Our target is an EthD domain-containing protein from Alcaligenaceae: MMGTGALALWIDVDPALDRETDAWYIEEHMPERIDIGGYRRARRFEALEGAPRYLTVFEADTPDALASPGYLALVGKISDQSRRIRAGFSNVARNTFQVRATHGRGLGAVMASLRLRRETPDAAAAHAWLEERLRAAMKRHAIVGAHSLEAEPGVRARMDAVRVTGQADAQVEHAVFIEASRADDLRALRADLFAPEALADGGWKEDAYGVYALLYEVSEPGR

We start from this 63-residue minibinder: MRYYVTIRDPESGRRYAFEIERDESGRVISAQLLDRDASRAAAVRLLRRRFPNLDLSFEILAS

Structure prediction before any mutation:
Amino acid sequence: MMGTGALALWIDVDPALDRETDAWYIEEHMPERIDIGGYRRARRFEALEGAPRYLTVFEADTPDALASPGYLALVGKISDQSRRIRAGFSNVARNTFQVRATHGRGLGAVMASLRLRRETPDAAAAHAWLEERLRAAMKRHAIVGAHSLEAEPGVRARMDAVRVTGQADAQVEHAVFIEASRADDLRALRADLFAPEALADGGWKEDAYGVYALLYEVSEPGR
Amino acid sequence: MRYYVTIRDPESGRRYAFEIERDESGRVISAQLLDRDASRAAAVRLLRRRFPNLDLSFEILAS
Repeated sequence: MMGTGALALWIDVDPALDRETDAWYIEEHMPERIDIGGYRRARRFEALEGAPRYLTVFEADTPDALASPGYLALVGKISDQSRRIRAGFSNVARNTFQVRATHGRGLGAVMASLRLRRETPDAAAAHAWLEERLRAAMKRHAIVGAHSLEAEPGVRARMDAVRVTGQADAQVEHAVFIEASRADDLRALRADLFAPEALADGGWKEDAYGVYALLYEVSEPGR
Repeated sequence: MRYYVTIRDPESGRRYAFEIERDESGRVISAQLLDRDASRAAAVRLLRRRFPNLDLSFEILAS
């Protein structure tokens, strides 16, 4: 992950709007976020397995950069097409995050996405357990990135105050992203390190798991 | 405005990187393919798929 802030959205899209939504992301939405500064990279993925069908991740310098004055000015002027596209979203899970841990400098063509909730009162032990699992994953074949993202509710509240969509969403408390070139290398981690039973032993309830293939990425030049 | 776009070809798994320039209206006015060894035909095909409103009458430059 670049920076310490992230915005992640897991969404389904109305099939009638699928092509138009794809064009909107790469032609308008992602470039606009990069252009205001503080947003370093945006990536969109499509599910190879799991749901919702799409995952979009924005990576920012800090959590606060996600809802900068430039962001707030931008959302006040969104196009009619943007409003129409967003109205076609369903089964939305979303949050703003503090990047709690990031491992590896590689970018995967495929990403495993785990949405987690902590169910133990011992937060320090749960996070330490998860950190050990991320480090162990980095030793496994062809894993190039492993990241832990914790919900940042203050930034979320600032974005919600100006967000134009009326779509209800599920707030994601914690996300784990693991990156590789091939889906099978990610799936191998489900046999042990990130098996649901192992997560439960570490104090984590799994709300969702998916494997997502990169569609495209947008970033600032020279970064 | 300039930015980098990387598009993954789902058939080959190969990633194609471009430097994109847009004018003030947001219209793409140039695309530079950043990998000199990449197939230009595959790159054009991926750009057309992901930028359906792109007028590709301009030349895609290899760097």

The site has a strand side and a helical side. The binder's first strand pairs, backbone to backbone, with target L215, E217 and S219. Nearby, the target's helices offer nonpolar A23, I26 and P31 among acidic D22, E27 and D35. All the structures and outcomes here are computed, with binding predicted from a model's scoring of the interface rather than measured. Each mutant is built on, and compared with, the best design so far, which we call the baseline.

We begin with M1->E, I7->R, R8->L and P52->G. On the target, these residues rest against D35, I26, L214 and A23 respectively, and the binder's R8 also pairs with the backbone of target L215. The mutant scores far below the baseline, and the model cannot place it with confidence. Charge beside nonpolar I26 is a plausible problem, as is an acid beside D35, but we cannot separate the causes.

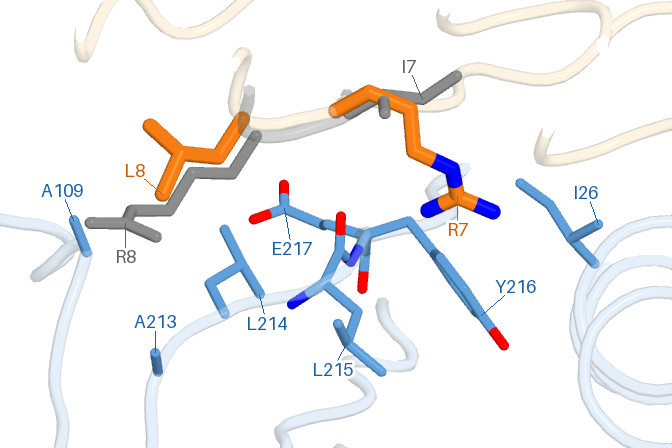
R8->L and I7->R are overlaid on the baseline pose near target I26, L214 and L215, with old side chains gray, new ones orange and target residues blue. Each close-up shows one of several predicted models, with close polar atoms joined by dashes; a bond that most other predictions lack is treated as absent in the text.

Now take F51->K alone. This phenylalanine sits in the loop after the binder's helix, lying against target I26 and E27. Predicted binding is sharply reduced, and no reliable complex emerges. A flexible, charged lysine probably cannot cover I26 as the ring does, even with an acid nearby to attract it.

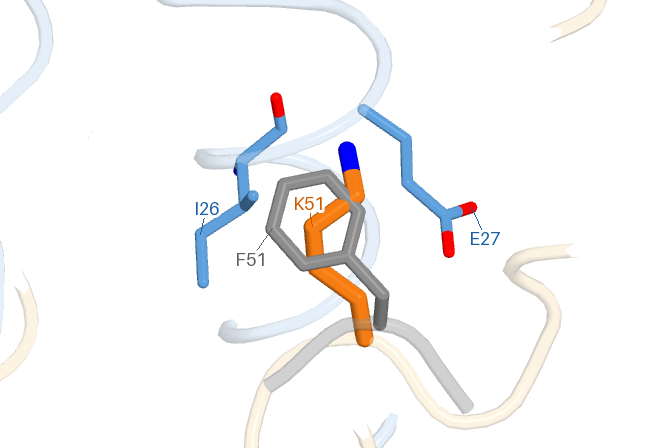
F51->K is shown beside target I26 and E27.

The next mutant combines M1->Y, R2->Q, T6->R and F51->K. Beforehand, M1 touches target D35, R2 grazes target P221, T6 pairs with the backbone of target E217, and F51 covers target I26 and E27. By the score, the result is far inferior. The new R6 forms a salt bridge to target E217 and hydrogen bonds to S219 and R223, and K51 keeps the ring's neighbours, but binder I7 loses target I26. Added polar contacts apparently fail to offset poorer nonpolar packing.

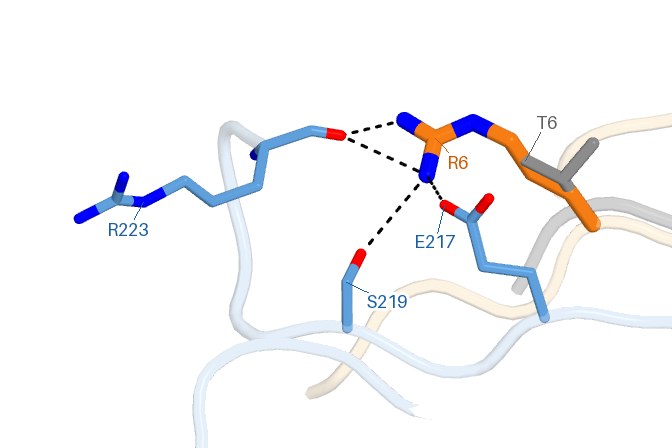
T6->R appears with target E217, S219 and R223.

What about I7->H? The isoleucine reaches from the first strand to target I26. This mutant is predicted to bind much more weakly, and its placement is uncertain. The likely reason is that a flat, polar ring makes a poor partner for the aliphatic I26.

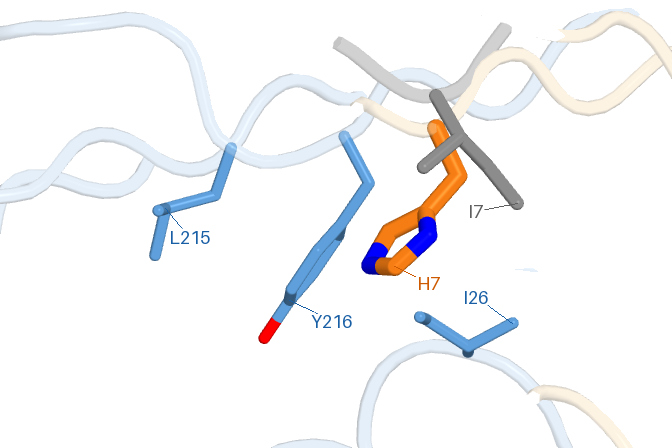
I7->H is shown with target I26, L215 and Y216.

Next come Y4->R, T6->I, R22->F and I60->F. Binder Y4 and T6 pair with target S219 and E217, and Y4 leans on target P221. Binder R22, in the second strand, hydrogen-bonds to the backbone of target E27 and lies against P31, while binder I60 has no lasting contact. The combination scores far below the baseline. We get no trustworthy structure, though phenylalanine cannot supply the hydrogen bond that R22 makes, which may contribute.

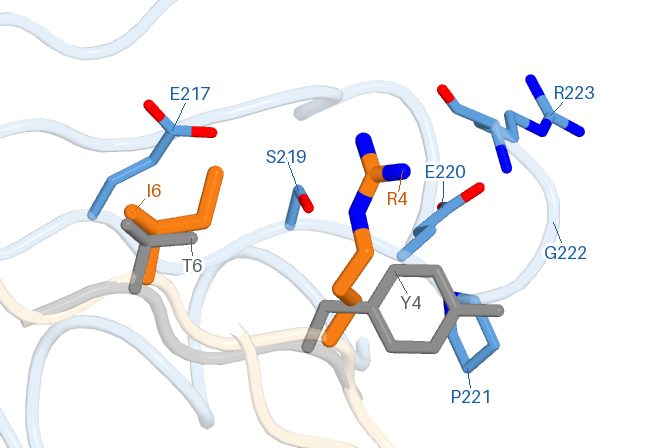
Y4->R and T6->I are laid onto the baseline pose beside target E217, S219 and P221.

Consider I7->T, F51->M, P52->V and L54->I. Binder I7 and F51 share target I26, F51 also meets target E27, P52 sits on target A23, and L54 makes no regular contact. Predicted binding is reduced. M51 retains the ring's partners, and V52 adds contact with target R19 and a backbone hydrogen bond to E27. However, T7 only brushes target L215 and Y216, and binder R15 loses its hydrogen bond to target L107. Giving up the packing between position 7 and I26 may outweigh any gain in the loop.

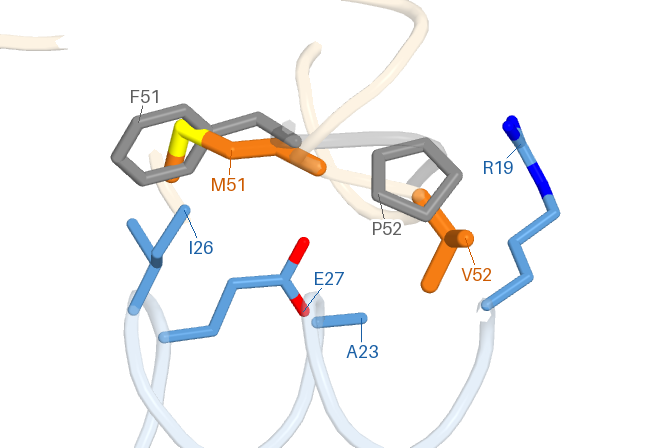
F51->M and P52->V appear with target R19, A23, I26 and E27.

With R22->I, we change only the arginine that meets target P31 and the backbone of E27. The replacement is predicted to be very harmful, leaving no dependable binding arrangement. Isoleucine is shorter and its side chain donates no hydrogen bond, so nonpolar bulk alone seems insufficient here.

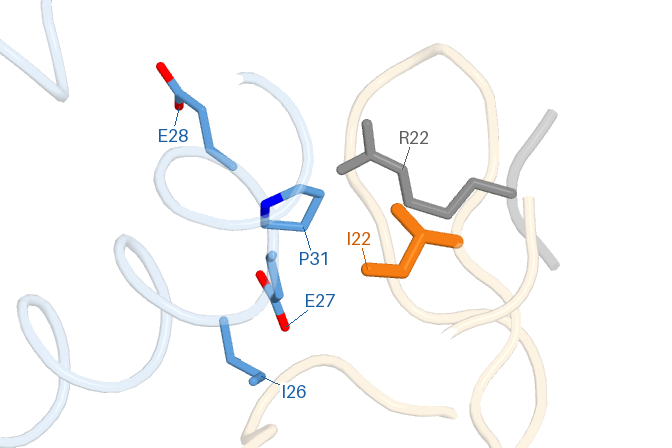
R22->I is shown near target E27 and P31.

Now we have R8->E, R15->M, R22->Y and N53->S. Originally, R8 meets target L214 and L215, R15 bonds to the backbone of target L107, and R22 and N53 both bond to target E27. This mutant is far inferior by the score, and the model finds no convincing fit. Losing R22 could be enough, though removing so much positive charge near an acidic site may also matter.

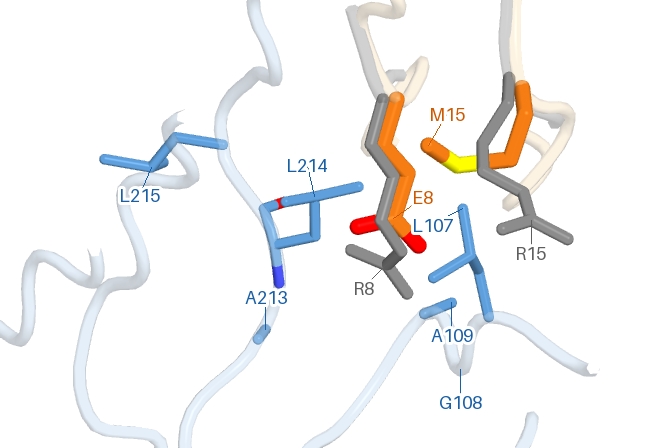
R15->M and R8->E are overlaid on the baseline pose near target L107, L214 and L215.

Another mutant joins Y4->R and T6->I with R22->L and P52->G. The old strand residues pair with target S219 and E217, the arginine engages target E27 and P31, and the proline touches target A23. Predicted binding falls steeply, with no reliable pose to inspect. The missing arginine is again a suspect, and glycine may loosen the loop. Our baseline remains the starting design.

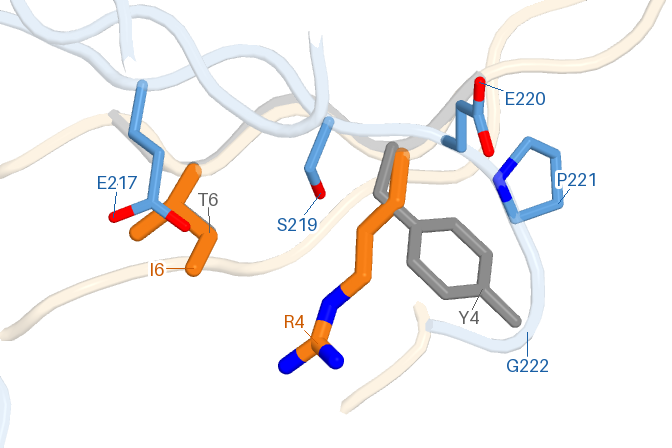
Y4->R and T6->I are superimposed on the baseline pose alongside target E217, S219 and P221.

Take P52->L by itself, replacing the loop proline that sits on target A23. The mutant is predicted to bind much more tightly. L52 keeps A23, reaches target R19 and forms a backbone hydrogen bond to target E27. The backbones of binder R48, R49 and F51 now bond to R19 too, although binder R50 loses its packing against target D22. Leucine offers longer nonpolar reach and the backbone NH that proline lacks, which probably helps seat the loop. We carry it forward as the baseline.

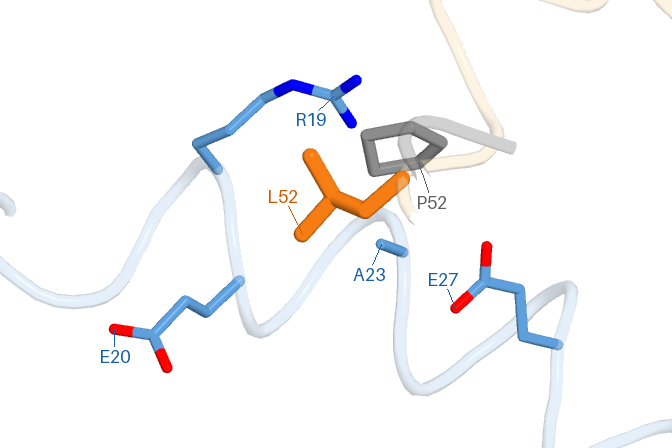
P52->L is shown with target R19, E20, A23 and E27.

V28->L alters a binder loop residue with no persistent target contact. Predicted binding is essentially unchanged, so we keep valine. Leucine makes no steady contact either, which likely explains the indifference. Elsewhere, binder R15 gains packing against target A109 and L214, while binder V5 loses target I26.

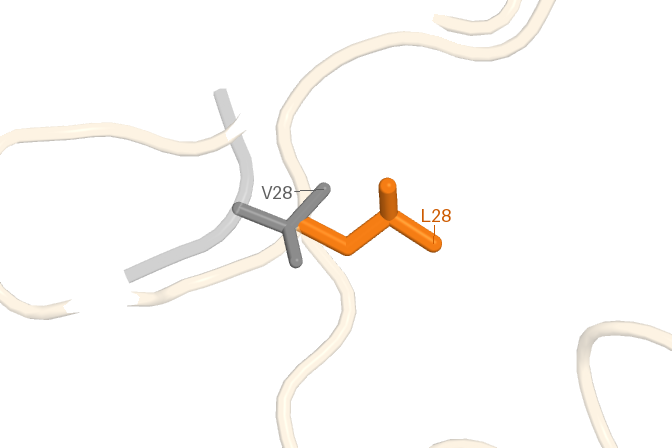
V28->L is shown with no target residue close enough to draw.

R49->D reverses a charge in the binder's helix, at a residue whose backbone bonds to target R19. It is predicted to be harmless, but brings no clear gain and is not kept. Aspartate preserves that bond, presumably because it needs only the main chain, and binder M1 picks up contact with target I34.

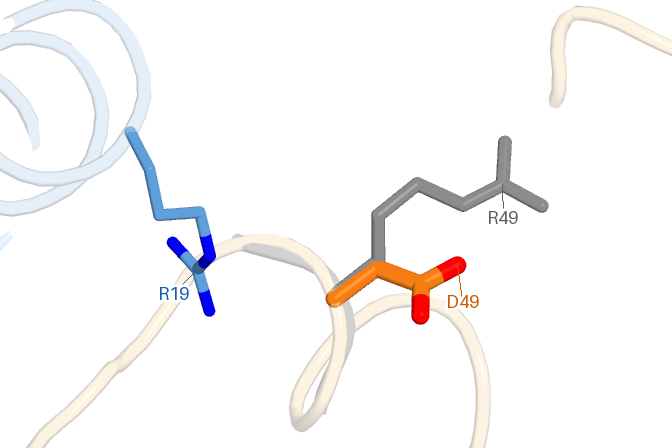
R49->D appears beside target R19.

Now we combine Y4->R, T6->I, N53->H and A62->V. In the baseline, Y4 meets target S219 and P221, T6 pairs with target E217, N53 bonds to target E27, and A62 has no stable contact. The mutant scores above the baseline and takes its place. Strand pairing survives, I6 adds packing against E217, and H53 maintains the bonds to E27. Binder Y3 gains contact with target I34 and D35, including a hydrogen bond to D35, while position 4 gives up P221 and binder V5 leaves target I26.

The added contacts may explain the gain, but no single replacement can claim it. Since Y4->R and T6->I are accommodated here, their earlier results may reflect the accompanying loss of R22, although the baseline also differs.

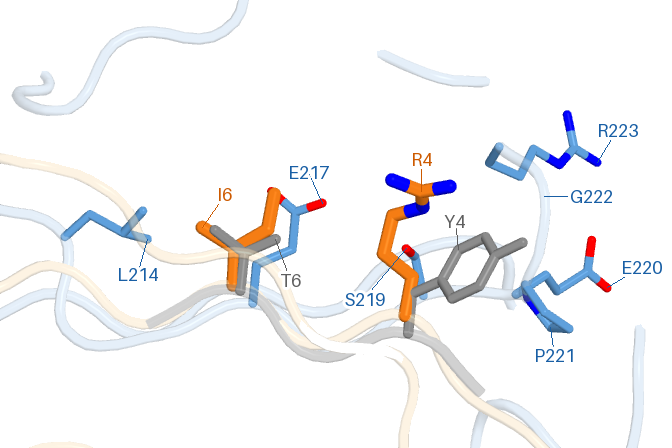
Y4->R and T6->I are shown along target E217, S219 and P221.

From here we make R2->W, R4->K, I6->F and F51->H. The strand residues meet target P221, S219 and E217 respectively, while F51 covers target I26 and E27 and bonds through its backbone to R19. Predicted binding is greatly reduced. The strand contacts persist, but H51 merely rests against R19. Binder R50 also loses I26, and binder R48 and L52 lose contacts with R19. That pattern suggests a disturbed loop, without isolating histidine as the cause.

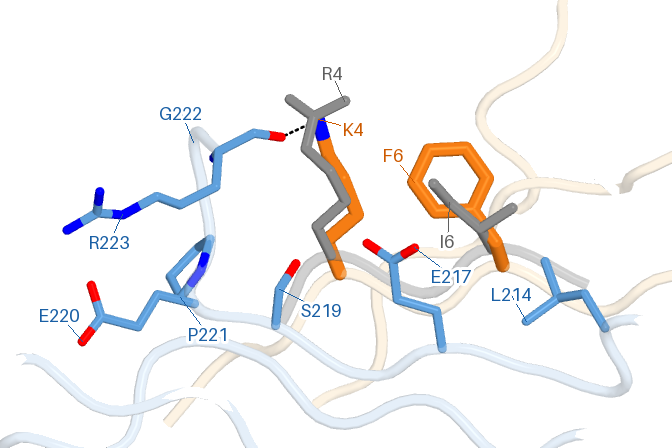
R4->K and I6->F appear with target L214, E217 and S219.

Next are Y3->T, R4->A, I6->W and R22->D. Binder Y3 spans target P31, I34, D35 and V218, R4 and I6 pair with the target strand, and R22 engages target E27 and P31. The mutant scores far below the baseline and cannot be confidently positioned. Threonine probably fills too little of the tyrosine's space, and aspartate may be repelled by the target's nearby acids.

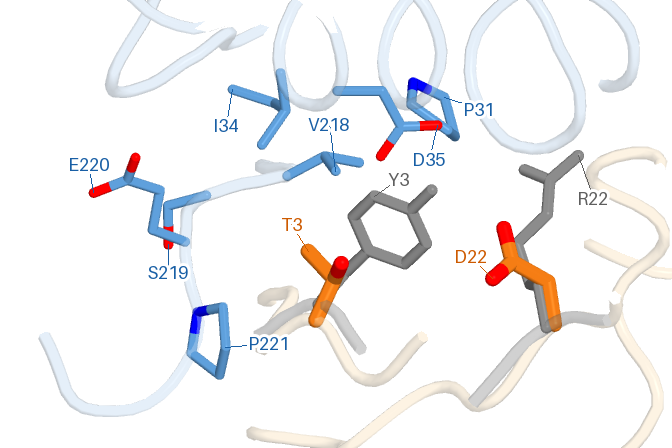
Y3->T and R22->D are overlaid on the baseline pose near target P31, I34, D35 and V218.

Consider Y3->W, I7->V, R22->L and R49->M. Binder Y3 and R22 share target P31, and I7 touches target I26. In this baseline, R49 forms a salt bridge with target D22 and a backbone bond to target R19, whose like charge lies close by. Together the replacements are predicted to be very harmful, and the bound arrangement is unresolved. That fits every other loss of R22, though the remaining changes may contribute.

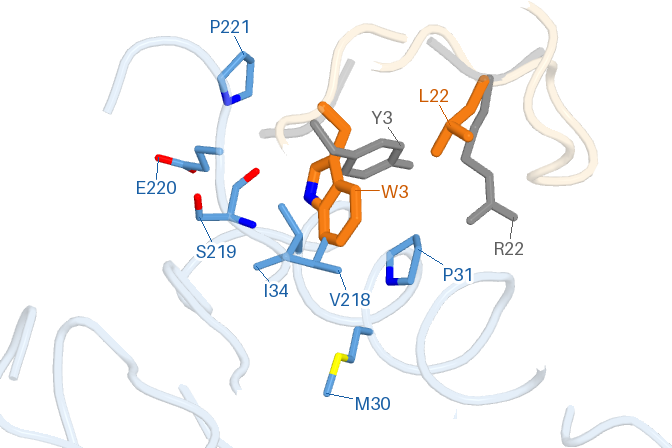
Y3->W and R22->L are laid onto the baseline pose beside target M30, P31, I34 and V218.

V44->K puts a charge in the binder's helix, where valine has no sustained contact with the target. The mutant scores about level with the baseline, which we retain. Lysine finds no steady partner either, so this position probably matters little to the interface.

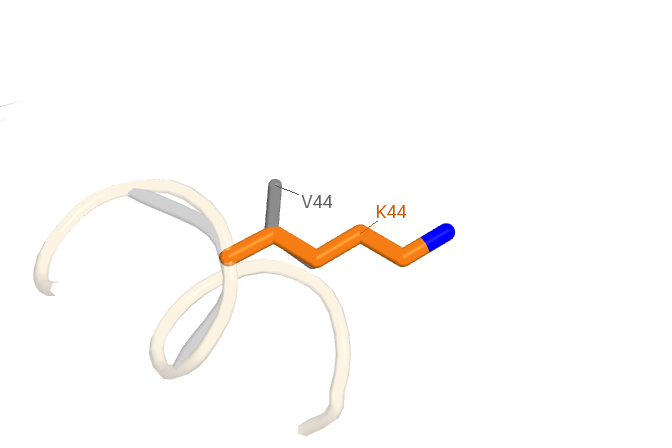
V44->K is shown without target residues, as none lies near enough.

The best design overall carries Y4->R, T6->I, P52->L, N53->H and A62->V. Its modelled interface is confident, and it is predicted to bind much more tightly than the start.

Here is its sequence: MRYRVIIRDPESGRRYAFEIERDESGRVISAQLLDRDASRAAAVRLLRRRFLHLDLSFEILVS

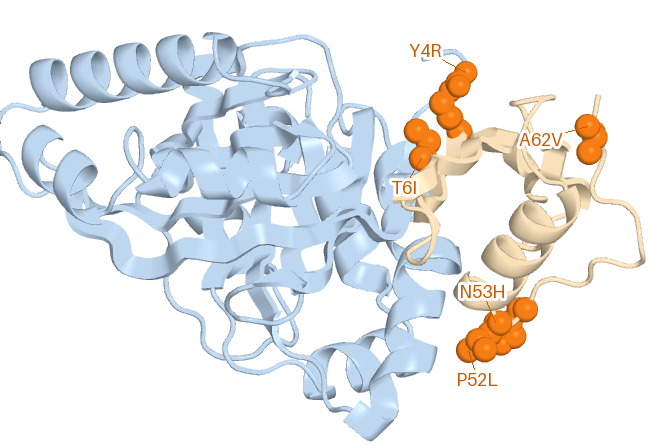
The whole complex shows the target in pale blue and the binder in pale orange, with side chains that differ from the start as orange spheres.

So what does this target want? The predictions favor a binder strand whose positions 4, 6 and 8 pair with target S219, E217 and L215. Those backbone bonds survive several different side chains at 4 and 6, with arginine and isoleucine in the best design. Beside them, binder Y3 covers target P31, I34 and V218 and bonds to D35, though it is never tested alone.

On the helical side, the predictions favor nonpolar cover for target I26 from binder I7 and F51, and arginine at binder position 22 to reach the backbone of target E27. Leucine at binder position 52 gives the clearest predicted gain, with packing against target R19 and A23 and a backbone free to bond to E27. Its neighbour at 53 can hydrogen-bond to E27 as either asparagine or histidine.

The predictions argue against polar or charged side chains at binder positions 7 and 51, against giving up R22, and against keeping proline at 52. The single replacements at 28, 44 and 49 leave predicted binding about where it is.